A binder for this site on the DUF2703 domain-containing protein from a Chloroflexota bacterium has to handle two kinds of chemistry at once. The surface is built mostly from loops, where acidic side chains and exposed backbone need polar partners, while nearby prolines, isoleucines and a phenylalanine offer nonpolar surface. The binder here is a nanobody (VHH). All structures and binding effects described below are computed predictions rather than measurements.

Target sequence: MPKIEFLYFADCPSHDRALALLRQALTEEGLNPAAVTIIEIKTEAEAEEYQFYGSPTIRVNGLDIAPLPPDISEPGLSCRGYQKADGRISPLPPLELMVQALRKANAVQ

Starting nanobody: QVQLVESGGGLVQAGGSLRLSCAASGRTIAIYTFGWFRQAPGKERESVAAIEWDTGRTHYADSVKGRFTISRDNSKNTVYLQMNSLKPEDTAVYYCAAARVGYRRLGSRRTYWGQGTQVTVSS

Predicted complex (target, then binder):
């Protein structure tokens, strides 16, 4: 069972949908959808401590599922964008990206 | 990163209508919350309405509920403020705003602002 962390900032509106997708990805991969460490980032100091580059952030075994967008230069309390397969930017991490990260973690073991 | 250009302001009689437009540019507008603020002479800038681009969820100041409608057009990257039943107290400079936060923090340090458009409501 890989270590799954879900970090979010409550002011950004996408985190509930993103967490639901993450639990769906876990279920599809035969993993326990409840086995997610959920961390709310509330302050700029916490964002720096957790190296939080925007909401949501998803880590599998400590590794971010996506490269950081080039327009974000420092940790902070902000909403994060994810690049989709068609090149457009969404506040919602793609399900395919989550599944790919989970499969990579399982292949190591 | 986001540039905002307002248009549609002008002079209108009380009870009339105006529609403001805010054209946004940039690749990342989907992760922004957009809104309209206004500032009357001698008063603090105040929030009027906001829209989360991705979800389309809207928020309004109590003073404009039922009279103003905020909307967006995905194909034109444009936010609108439809202002109906205008009152003299709606007279202000109206500013388009955008930030990578939820509506409660729109207007904070990381907010991009347009240059403003004057709305004048005569009796």
């Amino acid at each position: 069972m890989p270590k799954i962390e879900f970090l979010y900032f409550a002011d950004c509106p996408s985190h509930d949908r993103a967490l639901a997708l993450l639990r769906q990805a876990l279920t599809e991969e035969g993993l326990n959808p409840a086995a997610v460490t959920i961390i709310e980032i509330k302050t700029e100091a916490e964002a720096e401590e957790y190296q939080f580059y925007g909401s949501p952030t998803i880590r599998v075994n400590g590794l971010d599922i996506a490269p950081l967008p080039p327009d974000i230069s420092e940790p902070g309390l902000s909403c994060r964008g994810y690049q989709k397969a068609d090149g457009r930017i969404s506040p919602l991490p793609p399900l395919e990206l989550m599944v790919q990260a989970l499969r990579k973690a399982n292949a190591v073991q | 990163q986001v540039q905002l250009v307002e248009s549609g302001g002008g002079l209108v009689q009380a009870g009339g209508s105006l529609r403001l437009s805010c054209a946004a540019s940039g690749r990342t507008i989907a992760i922004y919350t957009f809104g309209w603020f206004r500032q009357a002479p001698g008063k603090e800038r105040e929030s009027v309405a906001a829209i989360e681009w991705d979800t389309g969820r809207t928020h309004y100041a109590d003073s404009v509920k039922g009279r103003f409608t905020i909307s967006r057009d995905n194909s034109k990257n444009t936010v609108y403020l439809q202002m109906n039943s205008l009152k003299p107290e709606d007279t202000a400079v109206y500013y388009c705003a955008a930030a990578r936060v939820g509506y409660r923090r729109l207007g904070s340090r990381r907010t991009y602002w347009g240059q403003g458009t004057q709305v004048t409501v005569s009796s």

Residues are numbered sequentially along each chain, not by an antibody scheme. All three of the nanobody's binding loops meet the target in the starting model. CDR1 lies against target Arg80, Gly81, Ile89 and Pro91, CDR2 reaches Pro13, Arg17 and Pro91, and CDR3 engages Phe9, Asp11, Asp71 and Cys79. Every substitution is in the nanobody, and each variant is built on and compared with the best design so far.

## Variant 1: R105F

R105F, in CDR3, is predicted to impair binding severely. Arg105 rests against target Phe9 and Asp11 and forms a salt bridge with the latter. Phenylalanine cannot pair with that charge, which may contribute, but the variant has no reliable modelled position on the target. The starting design stays.

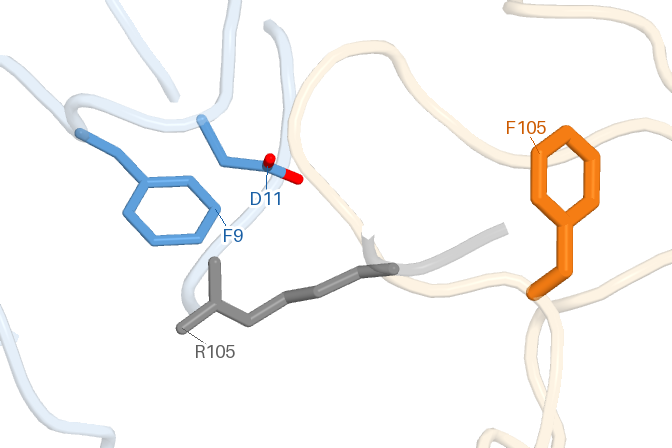
R105F laid onto the earlier design's pose, with the old side chain gray, the new one orange, and target Phe9 and Asp11 blue. In every panel, a dashed line is a polar contact in that particular model; the text follows the consensus of the predictions, so the two can differ.

## Variant 2: Y103L and R105F

With Y103L and R105F together in CDR3, predicted affinity is far higher. Phe105 gives up the salt bridge but still packs against target Phe9 and Asp11, and the backbones of binder Arg104 and Phe105 now hydrogen-bond to Asp11. Leu103, like the tyrosine before it, only grazes Asp11.

Y103L is all that separates this variant from the previous one, so it is decisive when Phe105 is present. It may help the loop turn its backbone toward the carboxylate. Both substitutions are carried forward.

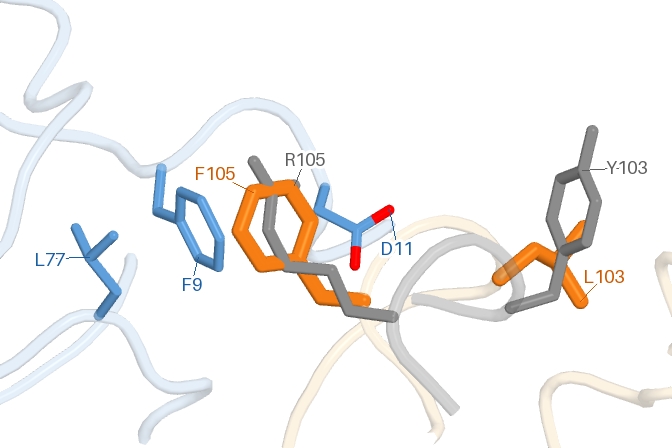
Y103L and R105F beside target Phe9, Asp11 and Leu77.

## Variant 3: L103H and F105L

Changing the same positions by L103H and F105L makes the nanobody much less likely to bind, by the model. Histidine makes position 103 more polar, and leucine removes the ring that lay against target Phe9. No dependable complex emerges, and the two effects cannot be separated.

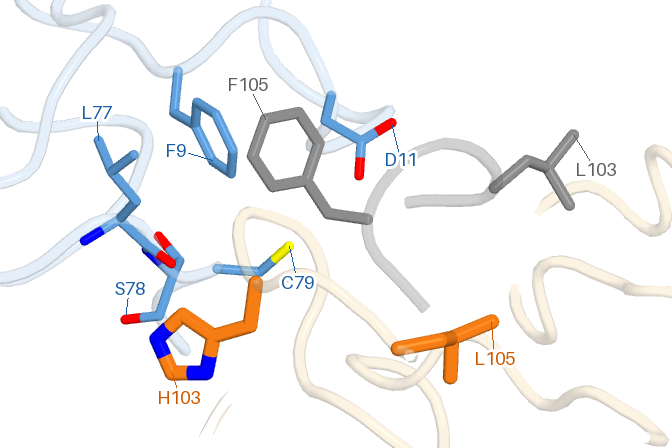
L103H and F105L overlaid on the earlier pose, near target Phe9, Asp11 and Leu77.

## Variant 4: I31Y and L103V

I31Y in CDR1, combined with L103V in CDR3, is predicted to be strongly deleterious. Ile31 fits against target Arg80, Gly81 and Pro91, where tyrosine may be too bulky, while valine shortens a side chain that hardly reaches target Asp11. The variant's placement is uncertain, and either change could be responsible.

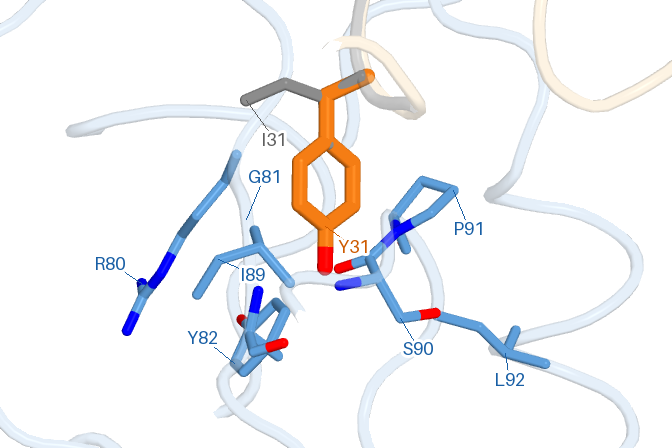
I31Y overlaid on the earlier pose, among target residues including Arg80, Gly81 and Pro91.

## Variant 5: R27S

The CDR1 variant R27S is predicted to bind far worse. Arg27 only brushes target Ile89, yet with a small, neutral serine the model finds no convincing complex. That slight contact does not explain the loss.

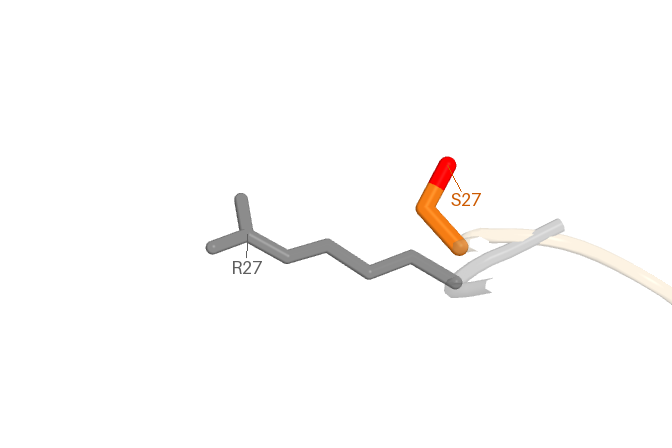
R27S overlaid on the earlier pose, with no target residue close enough to draw.

## Variant 6: R110Y

Predicted affinity is much lower with R110Y in CDR3. Arg110 forms salt bridges with target Glu44 and Glu74, and the tyrosine variant cannot be placed reliably. Tyrosine can donate a hydrogen bond but carries no positive charge, which these acidic residues probably require.

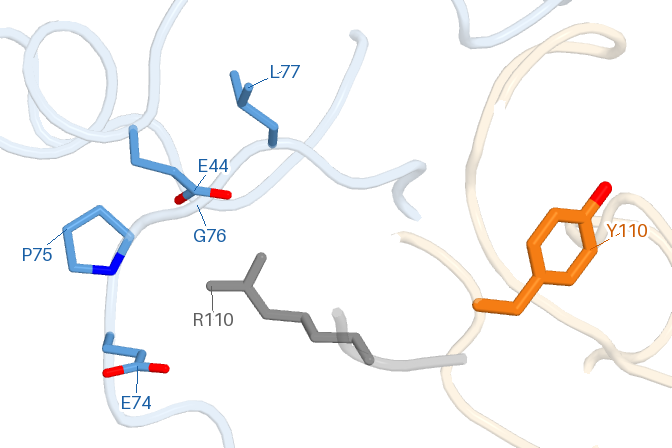
R110Y overlaid on the earlier pose, near target Glu44, Glu74 and Pro75.

## Variant 7: V101L

V101L, also in CDR3, is predicted to impair binding greatly. Val101 lightly touches target Phe9, Asp11, Cys12, Leu77 and Cys79. A residue so surrounded may have little room to grow, although the leucine variant gives no trustworthy structure in which to check this.

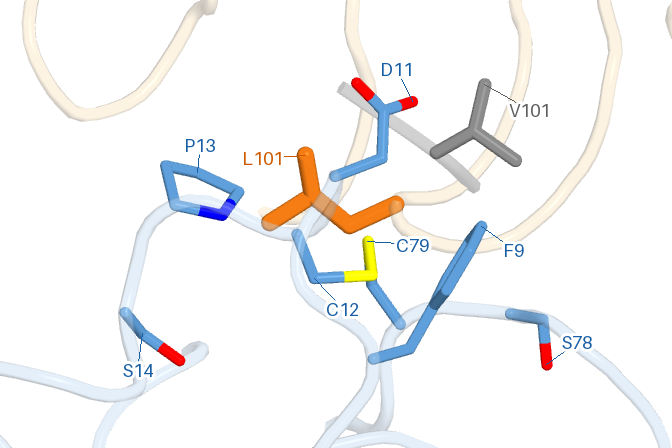
V101L overlaid on the earlier pose, near target Phe9, Asp11, Cys12 and Cys79.

## Variant 8: F105K

With F105K, the nanobody is predicted to bind worse. Lysine keeps this CDR3 position's packing against target Phe9 and Asp11 and its backbone hydrogen bond to Asp11, but gains no salt bridge. With binder Leu103 in place, a flat ring may suit Phe9 better than a flexible, charged chain does.

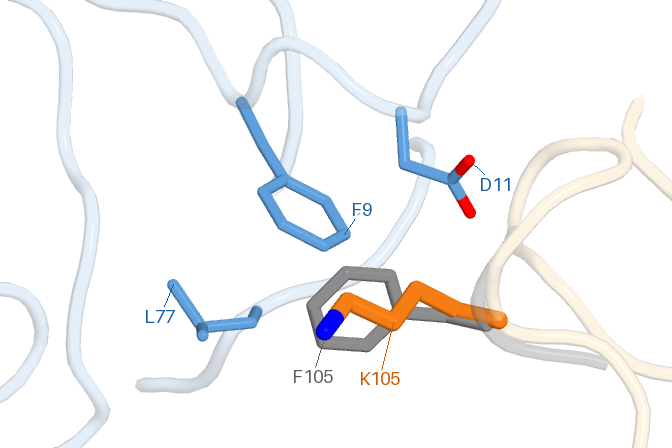
F105K beside target Phe9, Asp11 and Leu77.

## Variant 9: R27E

R27E reverses a charge in CDR1 and is predicted to be highly deleterious. No clear binding mode remains, and the arginine's faint contact with target Ile89 again fails to explain why. Serine and glutamate both remove a positive charge, which might matter at longer range on this partly acidic site.

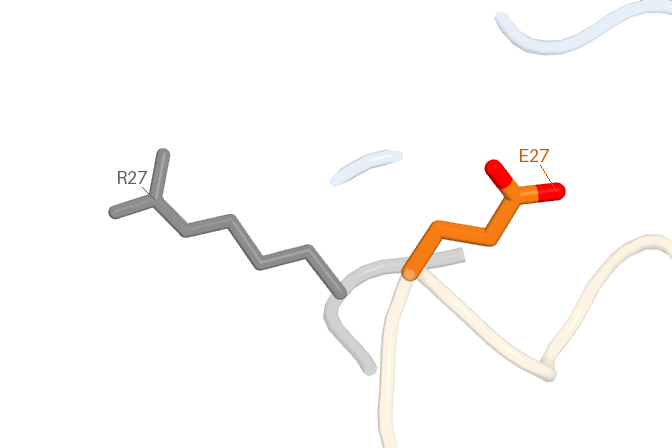
R27E overlaid on the earlier pose, with no target residue near enough to appear.

## Variant 10: G102Y

By the model, the CDR3 variant G102Y is far less likely to bind. The backbone of Gly102 hydrogen-bonds to both the backbone and the side chain of target Asp11. Such a close approach probably leaves no space for a ring, and the variant has no well-defined position on the target.

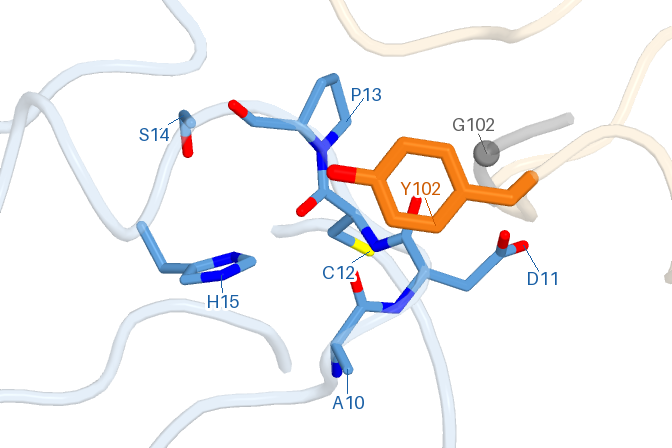
G102Y overlaid on the earlier pose, along target Ala10 to His15.

## Variant 11: I31P and D54L

Pairing I31P in CDR1 with D54L in CDR2 gives a much lower predicted affinity. Proline constrains the backbone where Ile31 met target Arg80, Gly81 and Pro91. Leucine cannot keep the salt bridge from Asp54 to target Arg17. Either could be costly, and the modelled complex is too uncertain to say more.

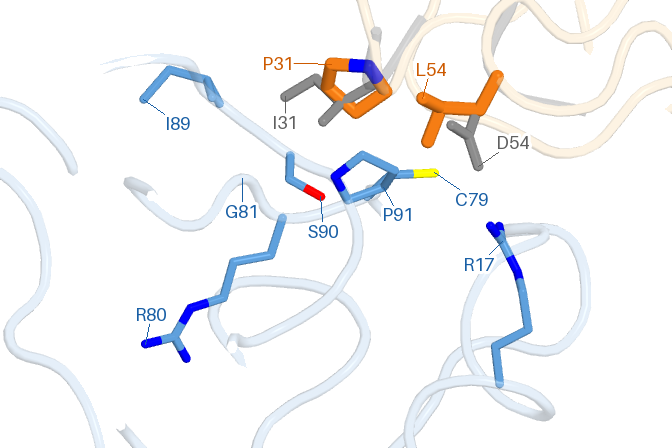
I31P and D54L overlaid on the earlier pose, near target Arg17, Arg80, Gly81 and Pro91.

## Variant 12: A30V

A30V, in CDR1, is predicted to improve binding. Alanine scarcely reaches target Ile89 and Pro91, whereas valine packs against both. Its extra methyl groups probably bury more of this nonpolar patch. The gain comes despite the loss of a salt bridge elsewhere, between binder Arg109 and target Glu44. A30V joins Y103L and R105F in the best design so far.

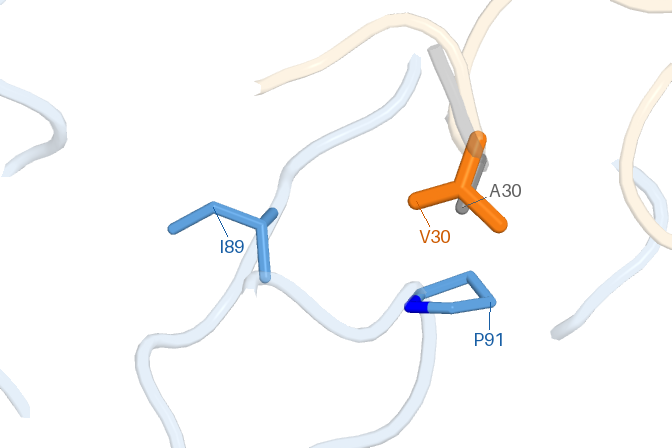
A30V beside target Ile89 and Pro91.

## Variant 13: G102L

G102L is predicted to bind far worse. The glycine's backbone bonds to target Asp11 give way to a complex that cannot be modelled with confidence. Leucine fares as tyrosine did, suggesting that the difficulty is not peculiar to aromatic rings.

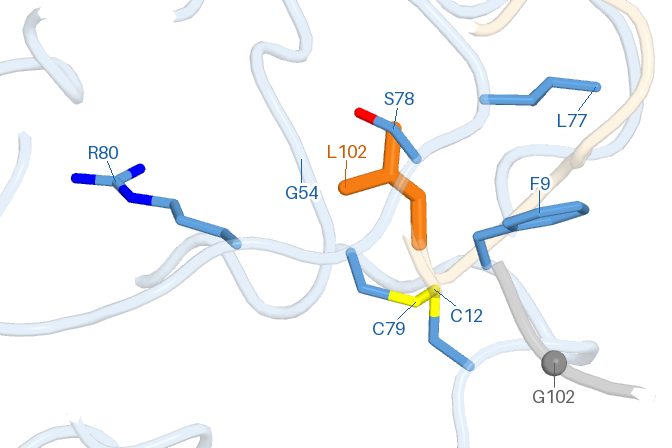
G102L overlaid on the earlier pose, near target Phe9, Cys12, Leu77 and Cys79.

## Variant 14: V101T and F105R

Together, V101T and F105R in CDR3 are predicted to be strongly deleterious. Thr101 keeps the valine's light contacts except that with target Leu77, while putting a hydroxyl in largely nonpolar surroundings. Arg105 still packs against target Phe9 and Asp11 and restores the salt bridge to Asp11, and binder Arg109 pairs with target Glu44 again.

However, the backbones of binder residues 104 and 105 lose their hydrogen bonds to Asp11. Those bonds may be worth more than the recovered salt bridges, though neither substitution can be blamed individually.

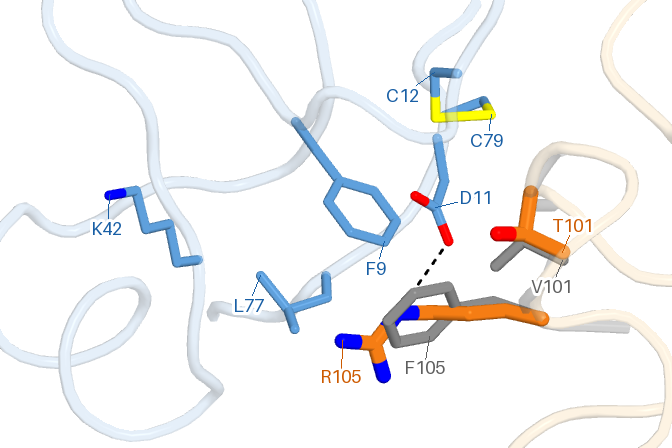
V101T and F105R near target Phe9, Asp11, Cys12, Leu77 and Cys79.

## Variant 15: G102T

Predicted affinity is far lower with G102T. Threonine is smaller and more polar than leucine, yet it too yields no credible complex. All three replacements are consistent with a backbone that needs glycine's small size or flexibility to bond with target Asp11.

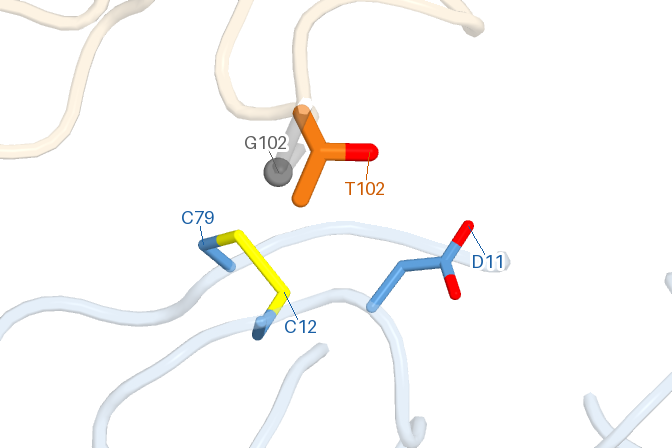
G102T beside target Asp11, Cys12 and Cys79.

## Variant 16: L103V

L103V on its own is predicted to impair binding severely. Leu103 makes only glancing contact with target Asp11, which does not explain why the valine variant lacks a settled position. Leucine may shape CDR3 in a way that valine and tyrosine do not. This substitution could account for the loss in variant 4, so the effect of I31Y remains unknown.

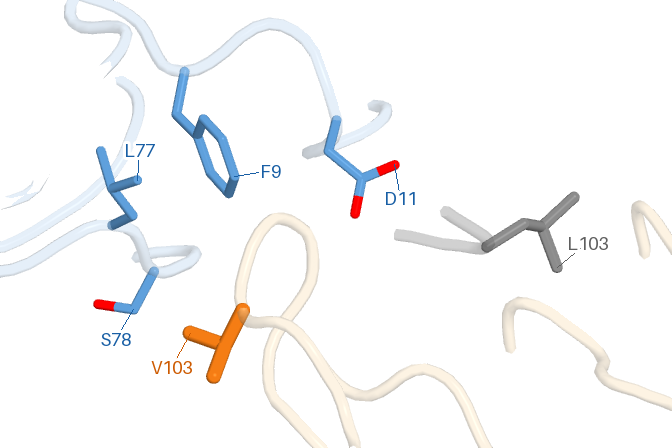
L103V overlaid on the earlier pose, near target Phe9, Asp11, Leu77 and Ser78.

## Variant 17: D54T and R100H

D54T in CDR2 and R100H in CDR3 leave the nanobody much less likely to bind, by the model. Asp54 pairs with target Arg17 and rests on Pro91. Arg100 pairs with target Asp71, lies against Ile72 and bonds backbone to backbone with Cys79. Neutral threonine and shorter, mostly uncharged histidine probably cannot sustain those salt bridges, but the variant's structure is unreliable and neither change is tested alone.

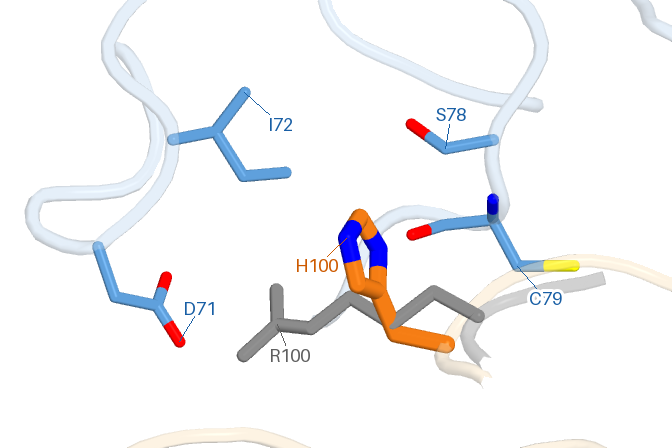
R100H overlaid on the earlier pose, near target Asp71, Ile72, Ser78 and Cys79.

## The resulting design

The best design overall is variant 12, which carries A30V, Y103L and R105F. It is predicted to bind far better than the starting nanobody, and its interface is modelled with confidence.

Final nanobody: QVQLVESGGGLVQAGGSLRLSCAASGRTIVIYTFGWFRQAPGKERESVAAIEWDTGRTHYADSVKGRFTISRDNSKNTVYLQMNSLKPEDTAVYYCAAARVGLRFLGSRRTYWGQGTQVTVSS

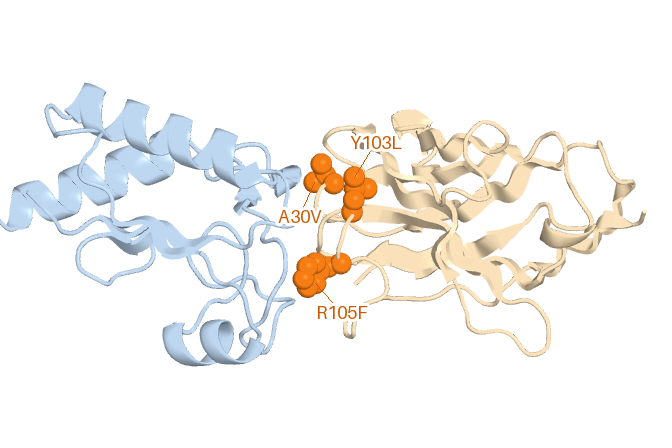
The whole final complex, with the target pale blue, the nanobody pale orange, and the side chains from A30V, Y103L and R105F as orange spheres.

## What this target wants from a binder

The predictions favor a CDR3 that meets target Asp11 with backbone hydrogen bonds, here from Gly102, Arg104 and Phe105. That arrangement goes with valine at 101, glycine at 102, leucine at 103 and an aromatic ring at 105 against target Phe9. The ring is favored only in the company of Leu103.

Around this core, they favor complementary charges: binder Arg100 with target Asp71, Arg109 with target Glu74, Arg110 with target Glu44 and Glu74, and Asp54 with target Arg17. In CDR1, compact branched side chains at Thr28, Val30 and Ile31 cover the patch around target Ile89 and Pro91. Binder Arg27 is also worth keeping, and in the final model it lies against target Ile89 and hydrogen-bonds to the backbone of Gly87.

The predictions argue against adding a side chain at binder position 102, enlarging Val101 to leucine, shortening Leu103, or replacing Arg27 or Arg110. Once Leu103 is present, they also give no support for a positive charge at 105, even though an aspartate lies opposite.